# Sequence changes in a minibinder against a Comamonadaceae pilin assembly protein

The binder covered a mostly helical surface of a pilin assembly protein from Comamonadaceae. Leucine, valine and alanine side chains made much of this surface hydrophobic, with tyrosine, histidine and charged residues alongside. The 83-residue minibinder met it mainly through the first and third of its three helices.

Target sequence: MAAKLAALSEMYPQKTKTQMVADLLAAALVELETGLPSSPGKFFVEDEDGKPLFEAVGPAATYRTLTNKHYVGLEKELGNESPTPFLSSALLVHKEEEK

Starting binder sequence: PSAEERLFEAFVRLMDIIEAAKEDGEPYFFGPERARELIPVFGELIEALDELAAETSDPDERREYRILSRRSIAFKEMLEAQQ

Predicted starting complex, target first:
């Protein structure tokens, strides 16, 4: 990792090391978030084709709820009394056979 | 050590854990042992990011550090719920 950061610093000398680490952390968090497991829970709604969509359950859903809670709290501290959630409040999945 | 140095060190530890999990063929968090490794690392990330936000005068950079801190808190809380 340290060698990779040194190479990136040479390629993008206008960025600070801290900005590069923050960007890489954001990318790592996206990777971790994308890898979180989920499964179909309760029926939520039918899509445009009439196929059922289910509320996701499991770690991905838990993380989404927690992320939205903390984002809403941050926006309210900044004076936005009706903040838009950072992520959609509902994570919806099809059952595998409907792909 | 400065907030910048602590952020860097915690990020390196995070990537080491992720890379080790990939070499073992595991998902990034999948059992209590990996969660126990990750929880303190996210704790260090959160502290460093919050200090950077407090030190940074540029509002866009401050917002970025606060968002990353809040995402890290959510991830840490999710891992803790699995314990």
């Amino acid at each position: 990792m340290a060698a990779k950061l040194a190479a990136l610093s040479e390629m993008y000398p206008q960025k600070t090391k801290t900005q590069m680490v923050a960007d890489l952390l954001a990318a790592a968090l996206v990777e971790l978030e994308t890898g979180l497991p989920s499964s179909p829970g309760k029926f939520f709604v039918e899509d445009e084709d009439g196929k059922p969509l289910f509320e996701a359950v499991g770690p991905a859903a838990t993380y989404r709820t927690l992320t939205n809670k903390h984002y809403v709290g941050l926006e309210k501290e900044l004076g936005n009394e009706s903040p838009t959630p950072f992520l959609s409040s509902a994570l919806l999945v099809h059952k595998e056979e409907e792909k | 050590p400065s907030a910048e140095e602590r952020l860097f060190e915690a990020f390196v530890r995070l990537m080491d854990i992720i890379e080790a999990a990939k070499e073992d063929g595991e998902p990034y968090f999948f059992g209590p042992e990996r969660a126990r490794e990750l929880i303190p690392v996210f704790g260090e990330l959160i502290e460093a990011l919050d200090e950077l936000a407090a030190e940074t005068s540029d509002p866009d950079e401050r917002r970025e550090y606060r968002i990353l801190s809040r995402r890290s808190i959510a991830f840490k809380e999710m891992l803790e719920a699995q314990q």

All structures and binding effects described here were predicted by computation, and none was measured experimentally. Each mutant was built on the running best and compared with it, and its changes were carried forward only after a predicted gain. Residues belong to the binder unless identified as the target's.

## L7F + R66L

L7F + R66L gave a predicted gain over the starting design. In helix 1, L7 had touched only target V21, whereas phenylalanine also reached target T18, A22 and L25. In helix 3, L66 kept the arginine's contact with target L74 but gave up its salt bridge to target E77. Broader hydrophobic coverage by the ring may have helped, although neither change was tested alone. This mutant became the running best.

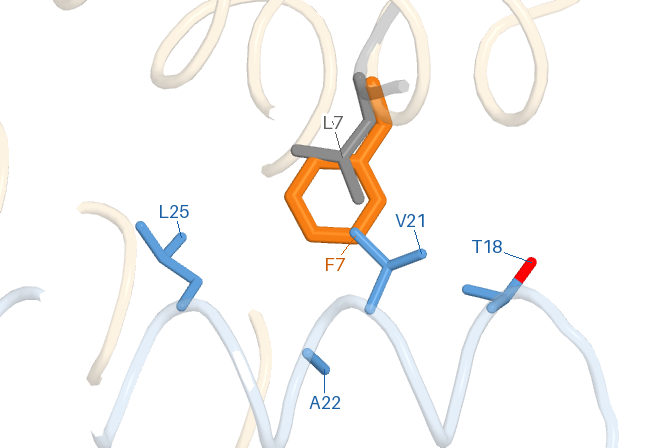
L7F beside target T18, V21, A22 and L25, with the old side chain gray, the new one orange and target residues blue. Dashes in these pictures mark polar contacts in a single prediction; the description keeps to bonds found in a majority of the models.

## F7H + F11K + F75I + M78Y

F7H + F11K + F75I + M78Y was predicted to diminish binding sharply. F7 and F11 had covered the patch around target V21 and L25, while F75 and M78 in helix 3 had both met target L36 and Y63. The mutant could not be placed reliably on the target, so its contacts were unknown. Polar side chains at 7 and 11 would probably suit that patch poorly, but any of the changes could have contributed.

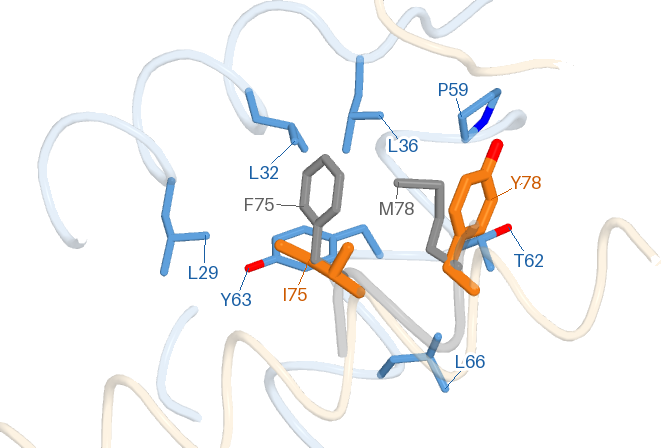
M78Y and F75I near target L32, L36, P59, T62 and Y63.

## F11W + R63Q + L68S

F11W + R63Q + L68S left predicted binding about the same. F11 had contacted target M1, V21, L24 and L25, whereas tryptophan concentrated on target L24 and hydrogen-bonded to its backbone. In helix 3, Q63 exchanged a salt bridge to target E75 for contact with target L78, and S68 only grazed the surface leucine had covered. New contacts may have offset those lost.

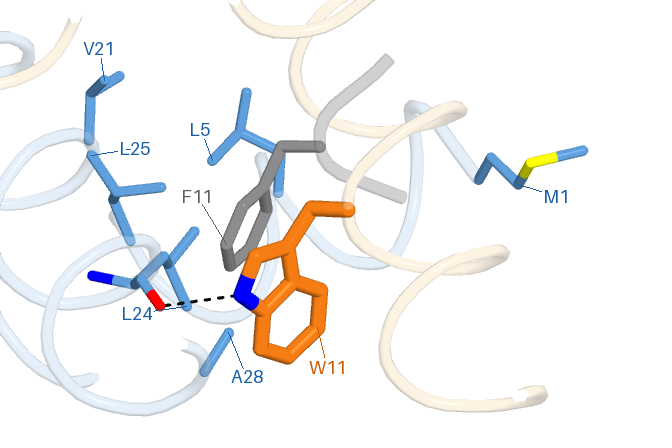
F11W with target M1, V21, L24 and L25.

## F8Y + E64R

With F8Y + E64R, the prediction hardly moved. Tyrosine at 8, in helix 1, stayed against target L5 and V21 but lost target K17. Arginine at 64, in helix 3, removed a like-charge pairing with target D23, yet only brushed target T18 and Q19 and formed no salt bridge.

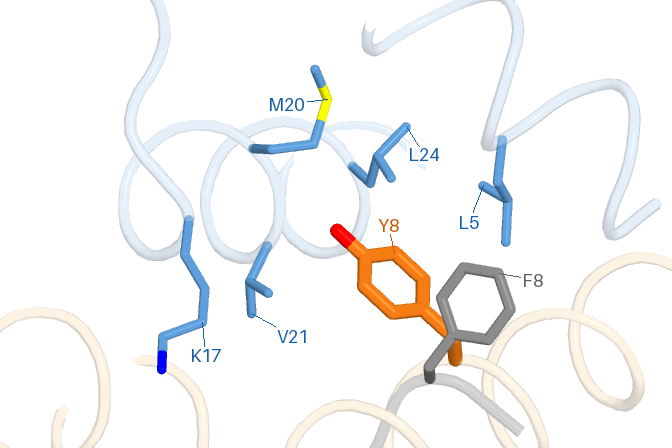
F8Y near target L5, K17 and V21.

## F8L + E19S

F8L + E19S was predicted to be neutral. Leucine retained the ring's contacts with target K17 and V21 but not target L5. Farther along helix 1, serine abolished the salt bridge from E19 to target K4. Neither that bridge nor an aromatic ring at 8 appeared essential.

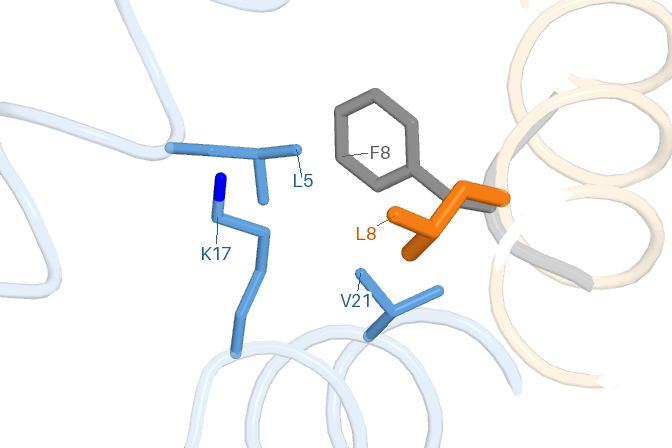
F8L beside target L5, K17 and V21.

## E4L + K22H + E77W

E4L + K22H + E77W produced a large predicted loss. Early in helix 1, L4 touched target K17 where glutamate had hydrogen-bonded to target T18. H22 replaced a salt bridge to target E31 with a hydrogen bond. Late in helix 3, W77 lay against target L66 and H70 without glutamate's hydrogen bond to that histidine. Disturbing these polar interactions together may have been costly, though their shares could not be separated.

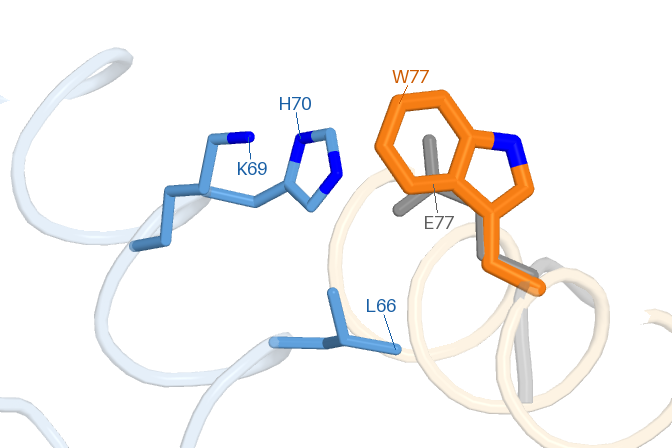
E77W with target L66, K69 and H70.

## F7Y + R70H + E77R

F7Y + R70H + E77R was predicted to diminish binding. Y7 hydrogen-bonded to the backbone of target A22 but lost target L25. The binder's new histidine at 70 still met target H70 and L74, without the salt bridge to target E77. Binder R77 only skimmed target L66, and its predecessor's hydrogen bond to target H70 was gone. That bond had also vanished with E77W, making it a plausible common cause.

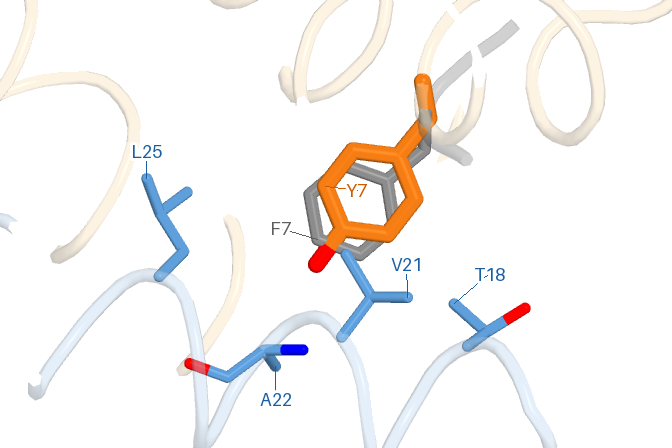
F7Y near target T18, V21, A22 and L25.

## L14F + I18L

L14F + I18L made little predicted difference. In helix 1, L14 had scarcely reached target L25, while phenylalanine contacted target L25, A28 and L32. L18 met target L32 just as isoleucine had. The contacts did not explain why the added packing brought no benefit.

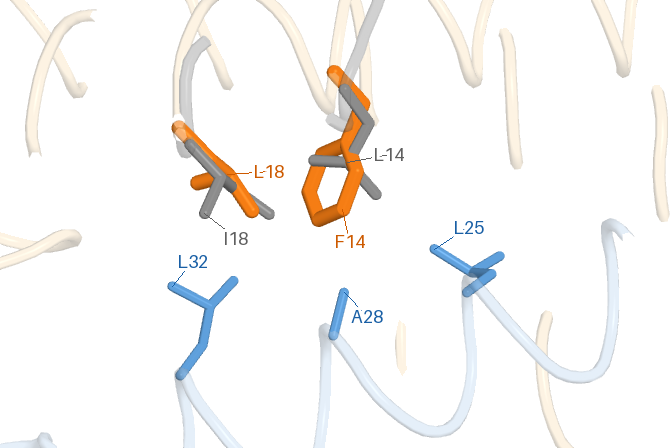
L14F and I18L beside target L25, A28 and L32.

## F8Y + E64R + R70L + I73L

F8Y + E64R + R70L + I73L was predicted to boost binding and became the running best. L70 gave up arginine's hydrogen bond and salt bridge, lying instead against target H70, Y71 and L74, while L73 kept contact with target H70. R64 now formed a salt bridge with target D23 and a hydrogen bond to the backbone of target Q19. Y8 touched target L5 and K17 but lost target V21.

Because F8Y + E64R had been neutral, the gain probably required one or both leucines, perhaps in concert with R64. A nonpolar side chain at 70 seemed well matched to the target's neighbouring rings and leucine.

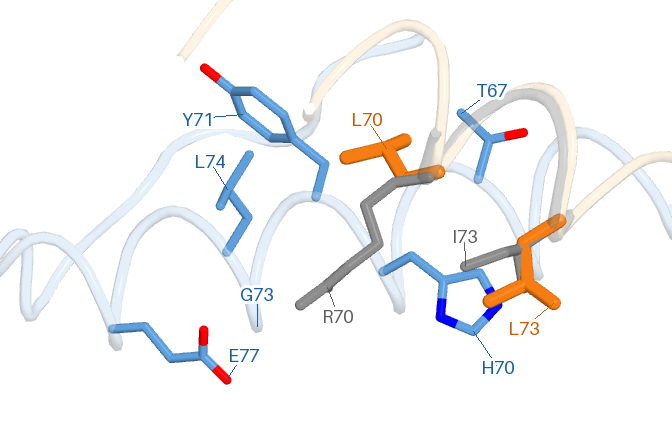
R70L and I73L with target H70, Y71, L74 and E77.

## Y8W + K22R + L66M + L68Y

Y8W + K22R + L66M + L68Y came out level with the running best in predicted binding. W8 left target L5, reached target V21 and hydrogen-bonded to target T18. R22 preserved the salt bridge to target E31, M66 stayed on target L74, and Y68 added target L29 to leucine's contacts. These positions apparently accepted other side chains without profiting from them.

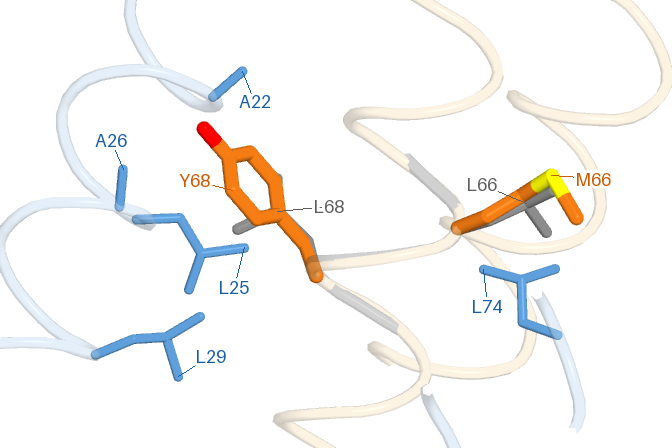
L68Y and L66M near target A22, L25, A26, L29 and L74.

## I17L + R71Q

For I17L + R71Q, neither gain nor loss was predicted. Position 17 in helix 1 had no stable target contact with either side chain. In helix 3, Q71 lost arginine's salt bridge to target E33 but remained against target L29 and F86, suggesting that the charge was dispensable.

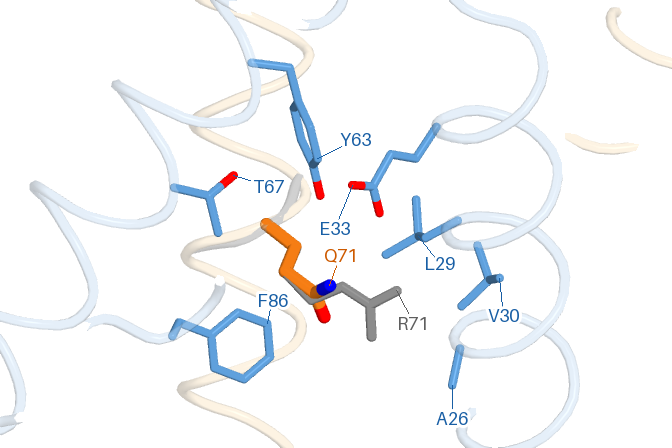
R71Q beside target L29, E33 and F86.

## K22M + F30A + L68M + A74E

K22M + F30A + L68M + A74E led to a large predicted loss. M22 lost the salt bridge to target E31, A30 in the first loop lost target L36, and M68 lost target A26. In helix 3, A74 had sat against target Y63, L66 and T67, and glutamate kept only the first two. Placing a longer, charged group in that snug site was a likely cost, although it was not tested separately.

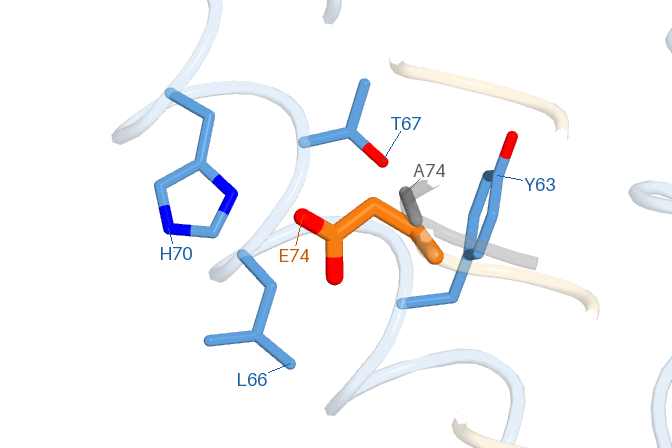
A74E with target Y63, L66, T67 and H70.

## S57G + P59E

S57G + P59E had no appreciable predicted effect. These positions, in the loop before helix 3 and at that helix's start, made no lasting target contact before or after. The hydrogen bond from R64 to the backbone of target Q19 disappeared without evident cost.

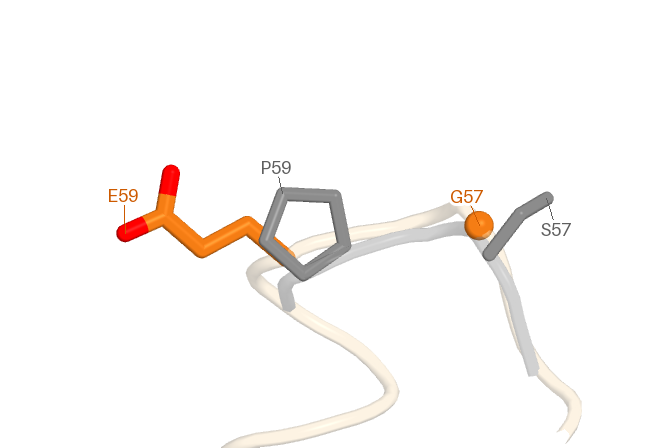
S57G and P59E, with no target residue near enough to be drawn.

## Y28F + R64D + L70Q

Y28F + R64D + L70Q resulted in a predicted loss. F28 in the first loop gained contacts with target E31 and G35, but D64 lost arginine's links to target Q19 and D23, and Q70 no longer met target Y71. F7 also lost target T18 and A22. An acid near target D23 and a polar group at 70 may both have been unfavourable.

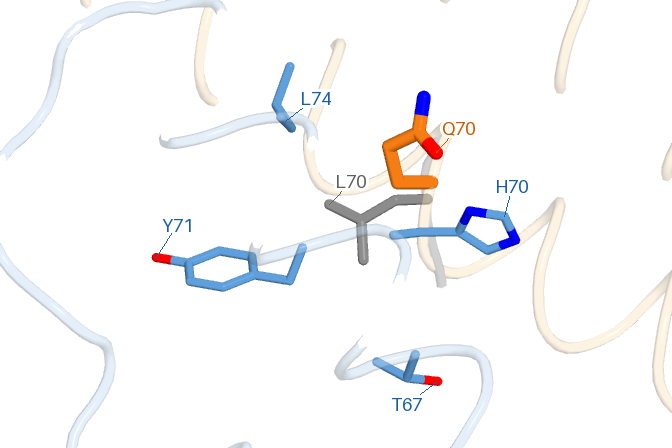
L70Q near target H70, Y71 and L74.

## I18L + R71Q

After I18L + R71Q, predicted binding was essentially unchanged. L18 kept contact with target L32, and Q71 again held target L29 and F86 without bridging to target E33. The salt bridge between K22 and target E31 also lapsed, suggesting that it contributed little.

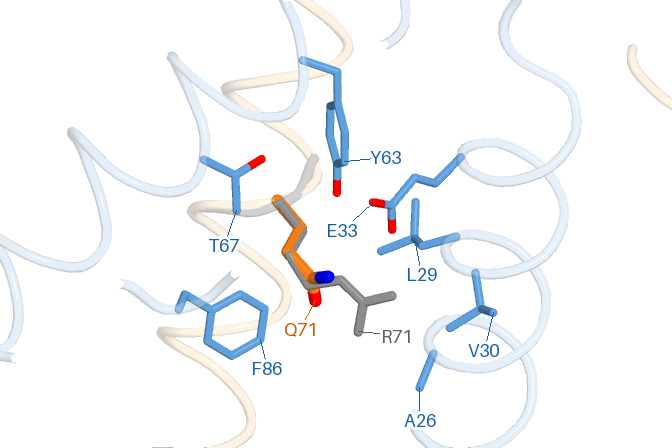
R71Q among target A26, L29, E33 and F86.

## M15L + R64V + L68A + L70Q

M15L + R64V + L68A + L70Q was predicted to diminish binding. L15 in helix 1 still touched target M1, but V64 traded its links to target Q19 and D23 for contact with target T18. A68 retained only a faint contact with target L25, Q70 lost target Y71, and F7 shed much of its packing. The overlap with Y28F + R64D + L70Q pointed to positions 64 and 70 without distinguishing between them.

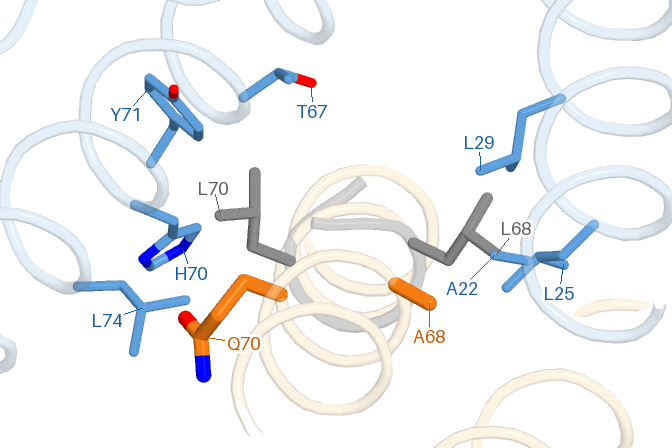
L70Q and L68A with target A22, L25, H70, Y71 and L74.

## S57G + R71Q

S57G + R71Q left the prediction much as it was. Loop position 57 still made no persistent target contact, and Q71 once more preserved the contacts with target L29 and F86 while losing the salt bridge. E4 gained a hydrogen bond to target T18, and R64 lost its own to target Q19.

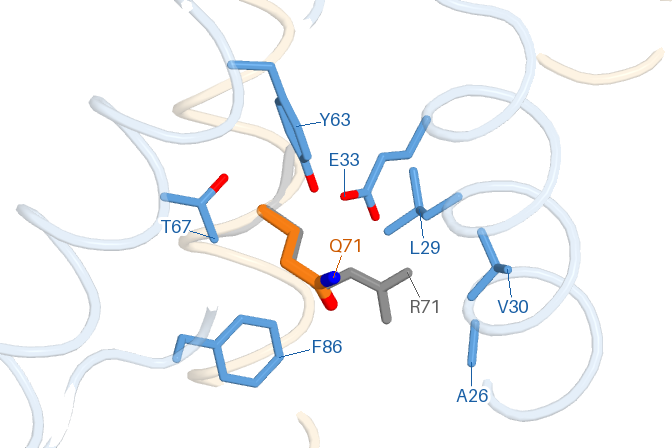
R71Q near target L29, V30, E33 and F86.

## F29N + R71Q + F75A

F29N + R71Q + F75A yielded a predicted gain and became the running best. In the first loop, F29 had only grazed target L32, whereas asparagine rested on target P37. Q71 behaved as before. A75 kept target Y63 but relinquished target L32, E33 and L36, while Y28 gained contacts with target G35 and L36.

Since mutants carrying R71Q had repeatedly been neutral, F29N, F75A or both were the likelier cause. Removing bulky rings may have let the loop settle against the target.

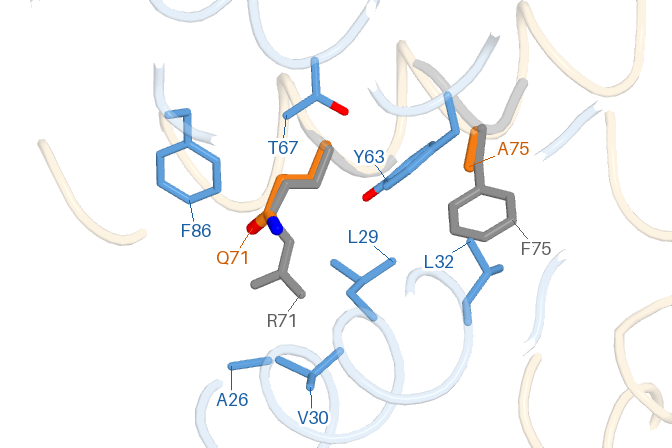
R71Q and F75A beside target L29, L32, Y63 and F86.

## E51A + P59E + Y65F

E51A + P59E + Y65F was predicted to bind about as well as the running best. Positions 51, in helix 2, and 59 had no consistent target contact in either form. In helix 3, F65 met target T18 as tyrosine had, so the hydroxyl seemed unnecessary.

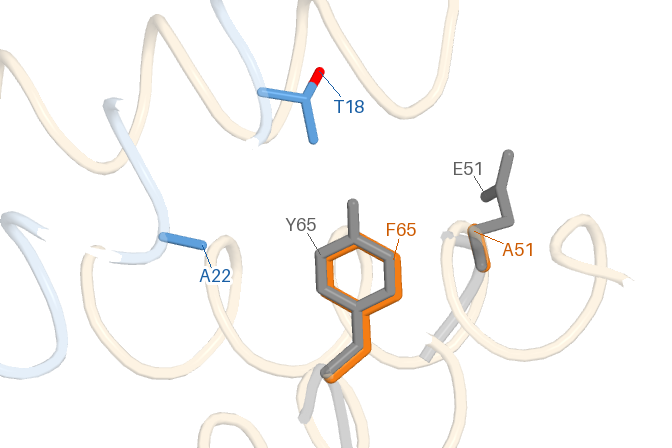
Y65F and E51A with target T18 and A22.

## The final design and what the predictions favour

The best design overall was the F29N + R71Q + F75A mutant, which also carried L7F + R66L and F8Y + E64R + R70L + I73L. It showed a large predicted gain over the start, and its interface was modelled with confidence.

Final binder sequence: PSAEERFYEAFVRLMDIIEAAKEDGEPYNFGPERARELIPVFGELIEALDELAAETSDPDERRRYLILSLQSLAAKEMLEAQQ

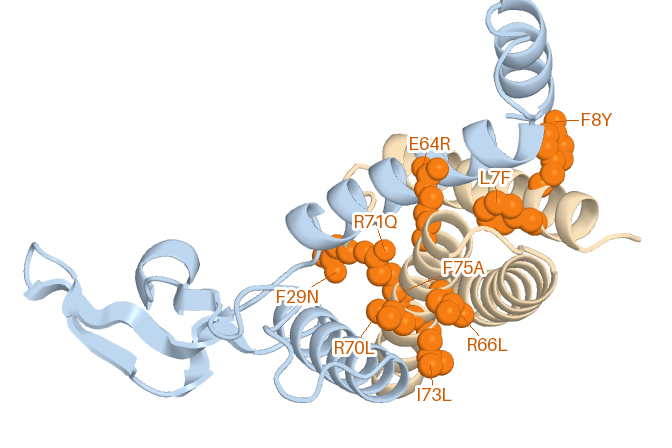
The final complex, with the target pale blue, the binder pale orange and side chains that differ from the start as orange spheres.

The predictions favoured hydrophobic coverage of two target regions. Around target V21 and L25, the best design used phenylalanines at 7 and 11, supported by L45 and L68. Around target H70, Y71 and L74, it used leucines at 66, 70 and 73. Near target Y63, small alanines at 74 and 75 were favoured, with M78 and loop residues Y28 and N29 covering the area around target L36 and P37.

The polar interactions with the most support were R64 with target D23 and binder E77 with target H70. Salt bridges from 19, 22, 66, 70 and 71 appeared expendable, and positions 8 and 68 tolerated varied side chains.

Because changes came in groups, the cautions remain inferences. The predictions disfavoured mutants that put more polar groups at 7, lysine at 11, glutamine in place of L70 or glutamate at 74, and those that replaced R64 or binder E77. Extra bulk did not reliably help, and changes away from the interface offered no predicted benefit.